# An antibody against the helices and loops of a MerR regulator

A protein surface that mixes greasy side chains, charges and exposed backbone poses a double problem. A binder must cover the nonpolar parts closely while replacing the hydrogen bonds that the polar parts make with water. The target here was such a surface, on a DNA-binding MerR transcriptional regulator from Actinomycetota, possibly one domain of the protein.

Target sequence: MSPLPFDDPAAPLYSVGQVAGMLAVQPAFLRRLDTHAVVSPARSDGGQRRYSRHQVEQLQQVCALVDEGVTLPGVRHVLGLRARVAELEAEVARLRRR

Starting antibody Fv: VH: QVQLQESGPGLVKPSETLSLTCTVSGGSISSRRYRWGWIRQPPGKGLEWIGSISHDEYTNYNPSLKSRVTISVDTSKNQFSLKMNSMTAADTAVYYCARMTWLPARRNGYIYFIVFDYWGQGTLVTVSS VL: QSALTQPPSVSGAPGQRVAISCTGSSANTGGYSSAHWYQQLPRTAPKLLIYGNSDRPSGVPDRFSGSQSGTSASLVITGLQPEDEADYFCQSFDLSLNARVFGTGTKVTVL

This is the structural model for those sequences.
């Protein structure tokens, strides 16, 4: 039995309006993040943006960085670097188990 | 240390408009780090979120109240306000203003949660003829 | 009814353990959303106690802990003390209502 989409953190479940409510931000801000390729949600059959739970977690990071004064291009670089750090930390953990 | 204090009438007649103000001290209301919210607590009930306003004056309202609520800021006075139209006895409650902030998760400092970290003392509003 | 359901009351003697449940539903995603907990001492404003299911802000004693499983969150108080007598509210975001919602509240009584 396949897991329900709600249980899948990559499943694109959340509308722009729902994410804006969750994060207490303007919907236009979320659309700007898509335009700047900071967080790019999937599209529904009707062309509407749909965010995954993983992307909502990324957007929480984005909000914190923007509040510190980081520009949107800078936010994209920070997210990329943090992803690389996570990869390296996982590799170190794997090597230590050997 | 940030402090919030509600002010406004304690008694409102049915069908009239409630107008409350929250004065912020020890911090700036125009800081992009924070949102400013209103929460109420009716007798015999729990807490109910009314809405919030961000530094760029974007408002986010509880949809159940949205048709009769307006939240605004006055940056010159470091205040934000609540107006609620068409008051009824069901609107009798203690009204709180609160600051909303992002807090990082301890396990993963890249994950953040939005919470109400500072609250005013609350002001009782009674709706009665 | 309420999007987040709590028992109306729980009680314990000083030094004992009490637990407070916060039950969401699939309609409000309470179990997949992070739960936050607020303590409201008599005639005072609520105070943040736990956030992100399990994290304590500075100044909150470690006898308070939180967890989340499935559609439910839990607040546990170990070493119960008289000053812990208060109302406790969970809080989350409800996707169906598109609103921040508080639980129904639990009064903790210290016997």
């Amino acid at each position: 039995m396949s897991p329900l989409p709600f249980d899948d953190p990559a499943a694109p479940l959340y509308s722009v309006g729902q994410v804006a409510g969750m994060l207490a931000v303007q919907p236009a801000f979320l659309r700007r993040l898509d335009t700047h390729a900071v967080v790019s949600p999937a599209r529904s059959d009707g062309g509407q943006r749909r965010y995954s739970r993983h992307q909502v977690e990324q957007l929480q990071q984005v909000c914190a960085l923007v509040d510190e004064g980081v520009t949107l291009p800078g936010v994209r670089h920070v997210l990329g670097l943090r992803a690389r750090v996570a990869e390296l930390e996982a590799e170190v953990a794997r090597l230590r188990r050997r | 240390q940030v402090q919030l204090q509600e002010s406004g009438p304690g008694l409102v007649k049915p069908s009239e408009t409630l107008s409350l103000t929250c004065t912020v001290s020890g911090g700036s209301i125009s800081s992009r780090r924070y949102r400013w919210g209103w929460i109420r607590q009716p007798p015999g009930k729990g807490l109910e979120w009314i809405g919030s306003i961000s530094h760029d004056e974007y408002t986010n309202y509880n949809p159940s109240l949205k048709s009769r609520v307006t939240i605004s800021v006055d940056t010159s006075k470091n205040q934000f306000s609540l107006k609620m139209n068409s008051m009824t006895a069901a609107d009798t409650a203690v009204y709180y203003c609160a600051r909303m902030t992002w807090l990082p998760a301890r396990r993963n400092g890249y994950i953040y949660f939005i919470v109400f970290d500072y609250w005013g003392q609350g002001t009782l509003v009674t709706v009665s003829s | 009814q309420s999007a987040l359901t709590q028992p109306p009351s729980v009680s314990g003697a000083p030094g004992q353990r009490v637990a407070i449940s916060c039950t969401g539903s699939s309609a409000n995603t309470g179990g997949y959303s992070s739960a936050h907990w607020y303590q409201q001492l008599p005639r005072t404003a609520p105070k943040l106690l736990i956030y992100g299911n399990s994290d304590r802000p500075s100044g909150v004693p470690d006898r308070f802990s939180g967890s989340q499983s499935g559609t439910s969150a839990s607040l546990v108080i170990t070493g119960l003390q008289p000053e812990d007598e208060a109302d406790y509210f969970c809080q989350s975001f409800d996707l169906s209502l598109n609103a921040r919602v508080f639980g129904t509240g639990t009064k903790v009584t210290v016997l």

All structures were computed, and every effect on binding reflects a model's judgment of the interface rather than a measurement. Antibody residues are marked HC (heavy chain) or LC (light chain) and numbered sequentially along each chain; unmarked residues belong to the target. Each round was built on, and compared with, the best design so far.

## The first loop of each chain

Round 1 tested HC R35M. The arginine had rested against target Ala24 and hydrogen-bonded to its backbone. Computed binding went down sharply, and the swap was dropped. The model could no longer place the antibody with confidence. Methionine is long and flexible but has neither charge nor a hydrogen-bond donor, which suggested that the arginine's polar tip mattered.

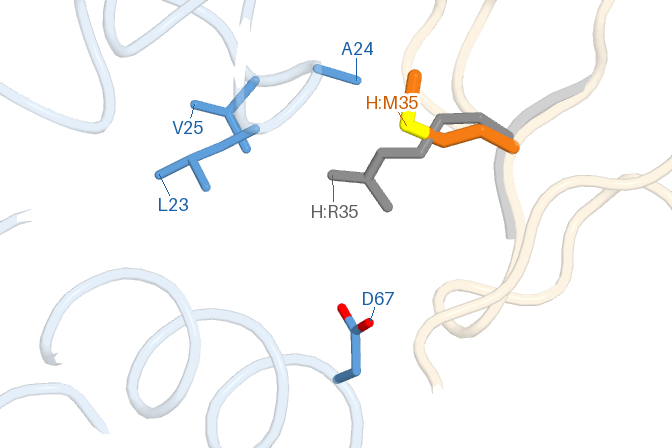
HC R35M, laid onto the earlier pose, near target Leu23, Ala24, Val25 and Asp67, with the old side chain gray, the new one orange and target residues blue. Throughout, dashed lines are the polar contacts of just the one model drawn; the text follows the consensus of the predictions, so the two can differ.

In round 2, LC Y32R replaced a tyrosine that lay against target Phe6. Predicted binding held steady, so tyrosine stayed. The arginine kept the Phe6 contact and reached Tyr14, while a few contacts elsewhere rearranged. Its long side chain could apparently stand in for a ring.

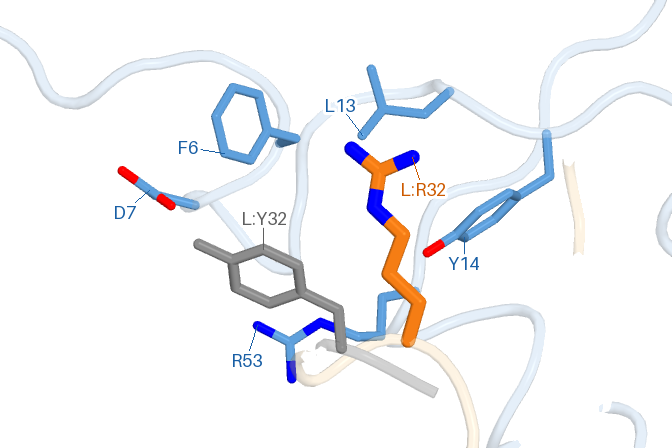
LC Y32R with target Phe6, Tyr14 and Arg53.

## The third loops and the target's helices

Round 3 made HC I111L, where isoleucine only grazed target Gln60. The swap was predicted to strengthen binding and was carried forward. Leucine settled against Glu57. It branches one carbon farther from the backbone than isoleucine, which may have brought its methyl groups within reach of the glutamate's nonpolar stem.

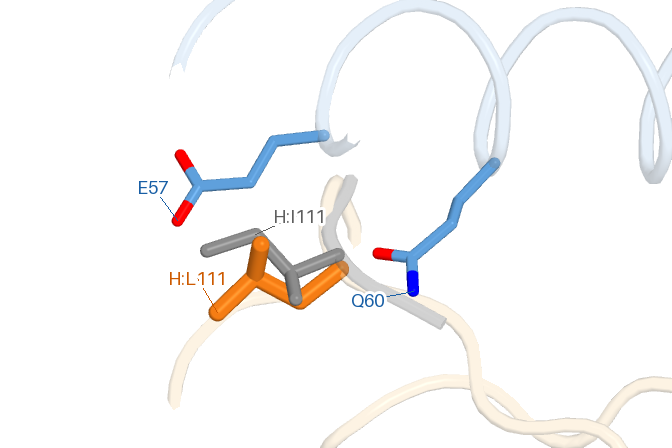
HC I111L with target Glu57 and Gln60.

Round 4 tried LC R100M on an arginine that hydrogen-bonded to the backbone of target Gly21 and Met22. This was expected to hurt binding and was set aside. Methionine made no lasting target contact, and new HC contacts with Ala20 and Gln26 did not compensate. Backbone carbonyls near the end of a helix often lack partners, and the arginine had probably supplied them.

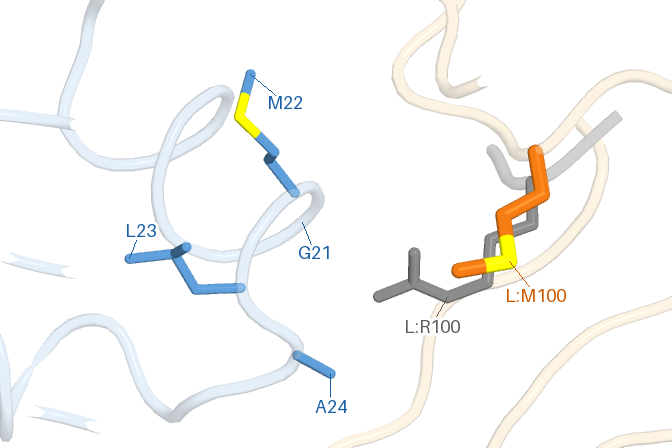
LC R100M with target Gly21, Met22, Leu23 and Ala24.

Round 5 introduced HC I114L at a position in faint contact with target Met22, Leu23 and Ala24. Computed binding went up, and this variant became the best design so far. Leucine brushed the same residues just as lightly, so the contacts did not explain the gain.

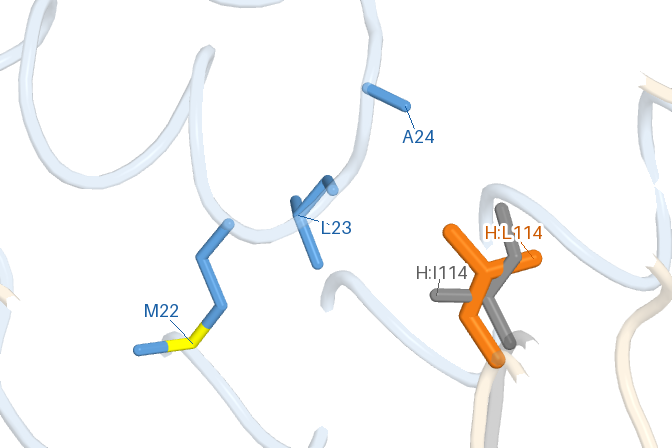
HC I114L with target Met22, Leu23 and Ala24.

## Around Ala24 and Asp67

In round 6, HC N60L replaced an asparagine that skimmed target Ala20, Gly21 and Ala24. Predicted binding was essentially unchanged, and asparagine remained. Leucine leaned on Ala24, but HC Arg32 lost touch with Gly69. Covering so small a side chain may have offered little net benefit.

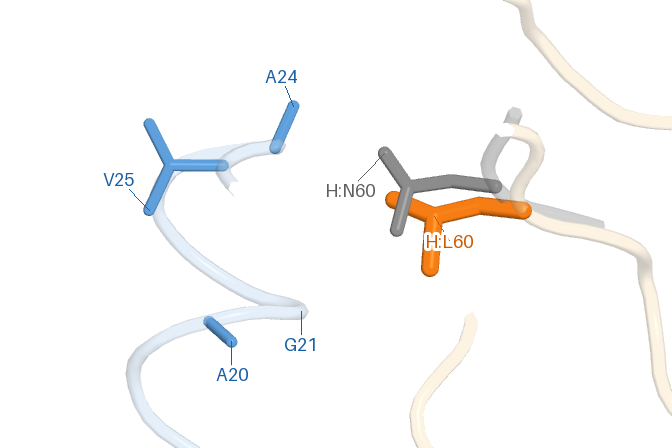
HC N60L with target Ala20, Gly21, Ala24 and Val25.

Round 7 combined HC R35F and HC W102F. By then the arginine formed a salt bridge with target Asp67 alongside its bond to the Ala24 backbone. The tryptophan lay across Leu23, Gln60, Cys63 and Ala64 and hydrogen-bonded to Asp67. The pair was predicted to bind far worse and was discarded. No reliable binding arrangement emerged. Phenylalanine could replace neither polar partner of Asp67, though round 1 suggested that losing the arginine might have been enough.

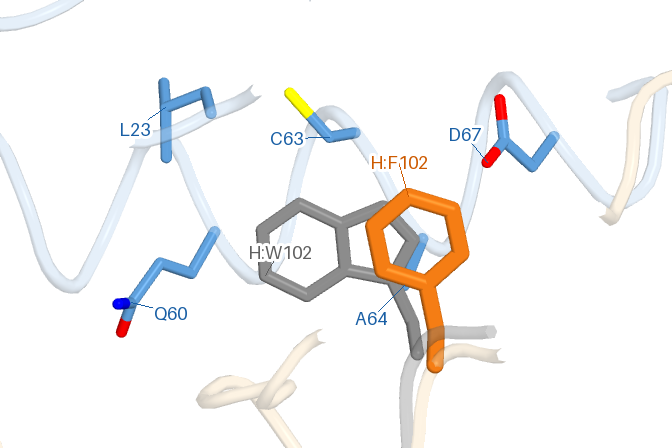
HC W102F, laid onto the earlier pose, with target Leu23, Gln60, Cys63, Ala64 and Asp67.

## The patches at Tyr14 and Gln26

Round 8 tested LC Y32E, with the tyrosine now resting on target Tyr14 and Arg53. Computed binding stayed level, and the swap was not adopted. Glutamate hydrogen-bonded to Tyr14 and lay against Tyr14, Met22 and Arg53. With either charge tolerated, this position seemed to impose little chemical preference.

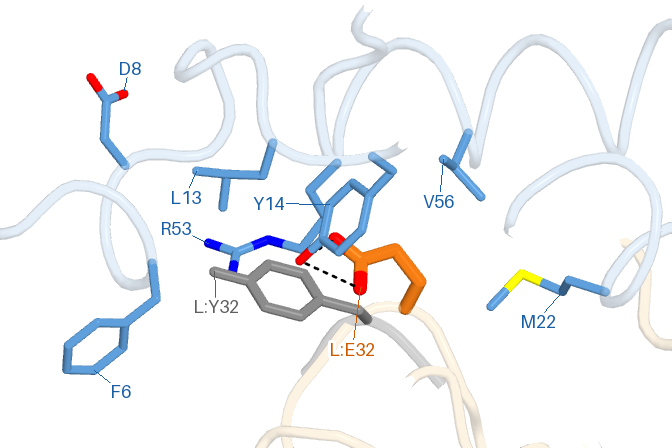
LC Y32E with target Tyr14, Met22 and Arg53.

Round 9 paired HC Y58F with LC L95I. The tyrosine had covered target Val25 and Gln26, and the leucine Tyr14, Gln18 and Met22. Together the swaps were expected neither to help nor to hurt, and neither was kept. Phenylalanine preserved the tyrosine's contacts, suggesting that the hydroxyl was dispensable. Isoleucine held Tyr14 and Gln18 but fell short of Met22.

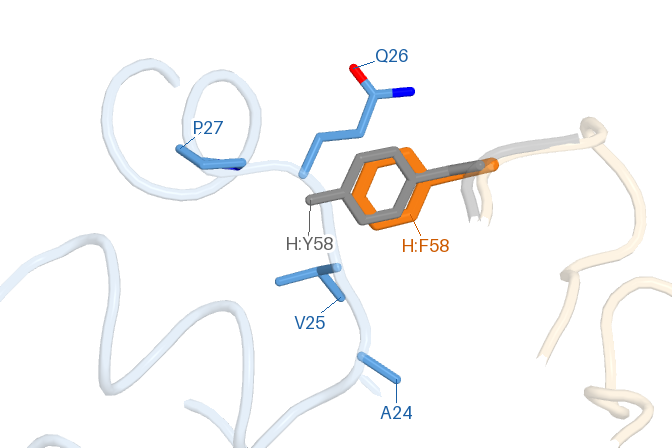
HC Y58F with target Val25, Gln26 and Pro27.

Round 10 brought together LC T29S and LC L95F. The threonine had no persistent target contact, while the leucine sat on Tyr14, Gln18 and Met22. The variant was predicted to bind better, and both swaps were carried forward.

Serine stayed off the target. Phenylalanine retained the leucine's partners and added a backbone hydrogen bond to Gln18. Elsewhere, the HC Tyr112 backbone bonded to Gln60 and LC Ser33 met Met22, while LC Tyr32 left Tyr14 and Arg53. A broad ring plausibly suited the aromatic and sulfur-containing side chains here, but neither swap was tested alone.

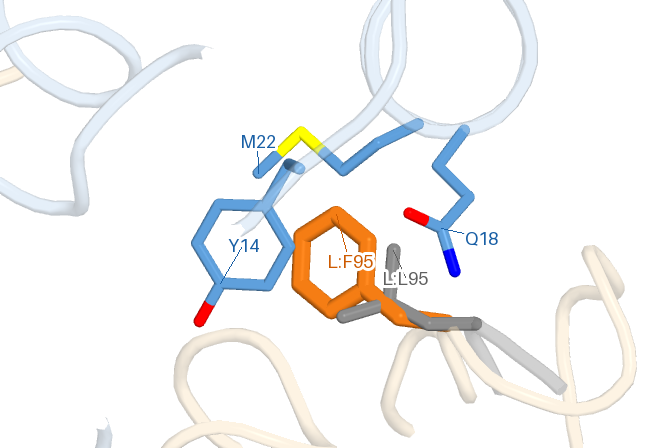
LC L95F with target Tyr14, Gln18 and Met22.

## The surface from Gly21 to Asp67

Round 11 joined HC W102I with LC F95Y. The tryptophan had spanned target Leu23, Gln60, Cys63 and Ala64 and bonded to Asp67; the phenylalanine had covered Tyr14, Gln18 and Met22. Computed binding hardly moved, so the best design so far stood.

Tyrosine reproduced the phenylalanine's contacts. Isoleucine kept only Cys63 and Ala64, but HC Arg35 gained a bond to the Leu23 backbone and HC Asp56 a backbone bond with Gln26. These may have offset the loss. The tryptophan looked more replaceable than its broad footprint implied.

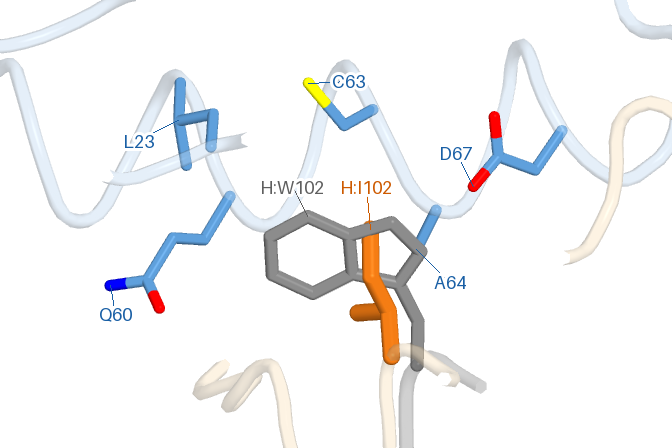
HC W102I with target Leu23, Gln60, Cys63, Ala64 and Asp67.

Round 12 tested HC R33H with LC F93R. The arginine had been at the fringe of target Asp67 and Glu68, and the phenylalanine had pressed on Gly21 and Met22. The swaps were predicted to weaken binding greatly and were rejected. The antibody took a different pose, with histidine making no stable contact and the new arginine bonding to the Leu23 backbone. Trading a flat nonpolar face for a charge was a likely cause, although the histidine could have contributed.

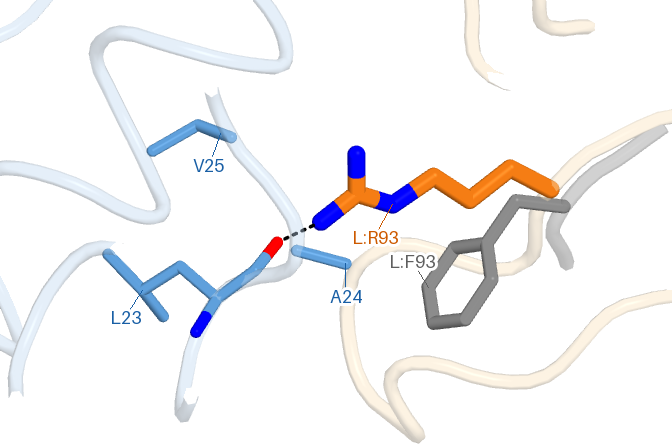
LC F93R, with the old binder laid onto the new pose, near target Leu23, Ala24 and Val25.

Round 13 combined HC R32V and HC R35G. HC Arg32 had lain against target Asp67 and Gly69, while HC Arg35 bridged Asp67 and the Ala24 backbone. Computed binding went down, and both arginines were retained. Valine touched only Asp67, and glycine lost hold of the target, despite small gains in contact elsewhere. The blame could not be divided, but every variant lacking HC Arg35 had fared worse, consistent with a need for its charged hydrogen-bond donor.

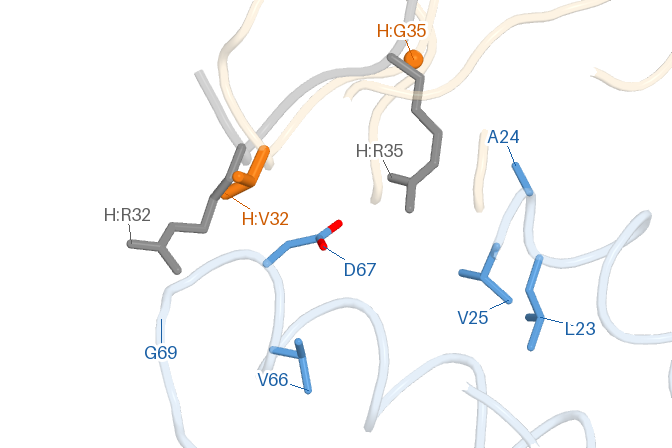
HC R32V and HC R35G with target Ala24, Asp67 and Gly69.

Round 14 made LC F93L, changing the ring that covered target Gly21 and Met22. The variant was predicted to bind much worse and was not kept. Leucine held Met22 but lost Gly21, and the pose shifted, breaking the HC Tyr112 bond to Gln60 and the LC Ser33 contact with Met22. Glycine leaves a flat stretch of helix exposed, which a ring can probably cover better than either leucine or arginine.

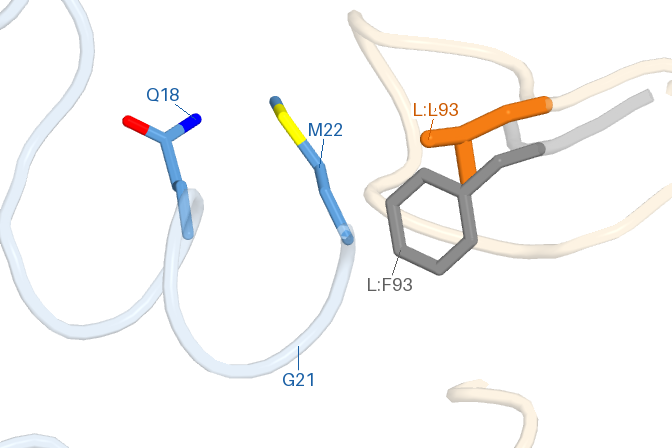
LC F93L with target Gln18, Gly21 and Met22.

## The backbone contact with Tyr14

In round 15, LC G30S altered a glycine whose backbone hydrogen-bonded to target Tyr14. Predicted binding was about the same, and glycine stayed. Serine made the same bond, which presumably did not depend on the side chain.

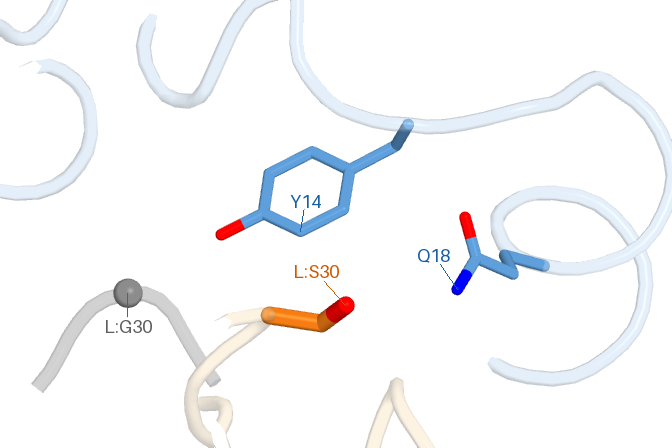
LC G30S, with the old binder laid onto the new pose, near target Tyr14 and Gln18.

## What the site asks of a binder

The best design overall came from round 10 and carried HC I111L, HC I114L, LC T29S and LC L95F. It was predicted to bind far better than the starting antibody, with a confidently modelled interface.

Its sequence: VH: QVQLQESGPGLVKPSETLSLTCTVSGGSISSRRYRWGWIRQPPGKGLEWIGSISHDEYTNYNPSLKSRVTISVDTSKNQFSLKMNSMTAADTAVYYCARMTWLPARRNGYLYFLVFDYWGQGTLVTVSS VL: QSALTQPPSVSGAPGQRVAISCTGSSANSGGYSSAHWYQQLPRTAPKLLIYGNSDRPSGVPDRFSGSQSGTSASLVITGLQPEDEADYFCQSFDFSLNARVFGTGTKVTVL

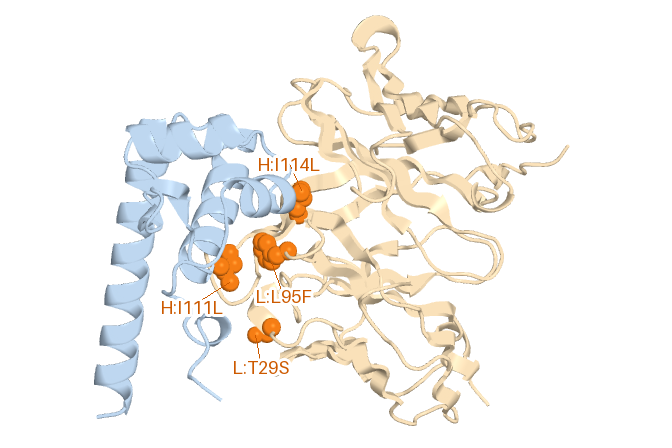
The whole final complex, with the target pale blue, the binder pale orange and side chains that differ from the start as orange spheres.

The predictions favored arginines at HC 35, facing target Asp67 and the Ala24 backbone, and at LC 100, facing the Gly21 and Met22 backbone. They also favored a flat phenylalanine ring at LC 93, over Gly21 and Met22.

Around these anchors, leucine was preferred to isoleucine at HC 111, beside Glu57, and at HC 114. An aromatic residue at LC 95, together with serine at LC 29, suited the patch formed by Tyr14, Gln18 and Met22. HC Tyr110 and HC Tyr112 added backbone bonds to Gln61 and Gln60, though neither was varied. LC 30, LC 32 and HC 60 tolerated the swaps tried, as did HC 58 and HC 102 within paired swaps.

The changes to avoid were those that removed either anchoring arginine or the ring over Gly21. In these models, nonpolar bulk did not substitute for a hydrogen-bond donor, nor an aliphatic side chain for that flat aromatic face.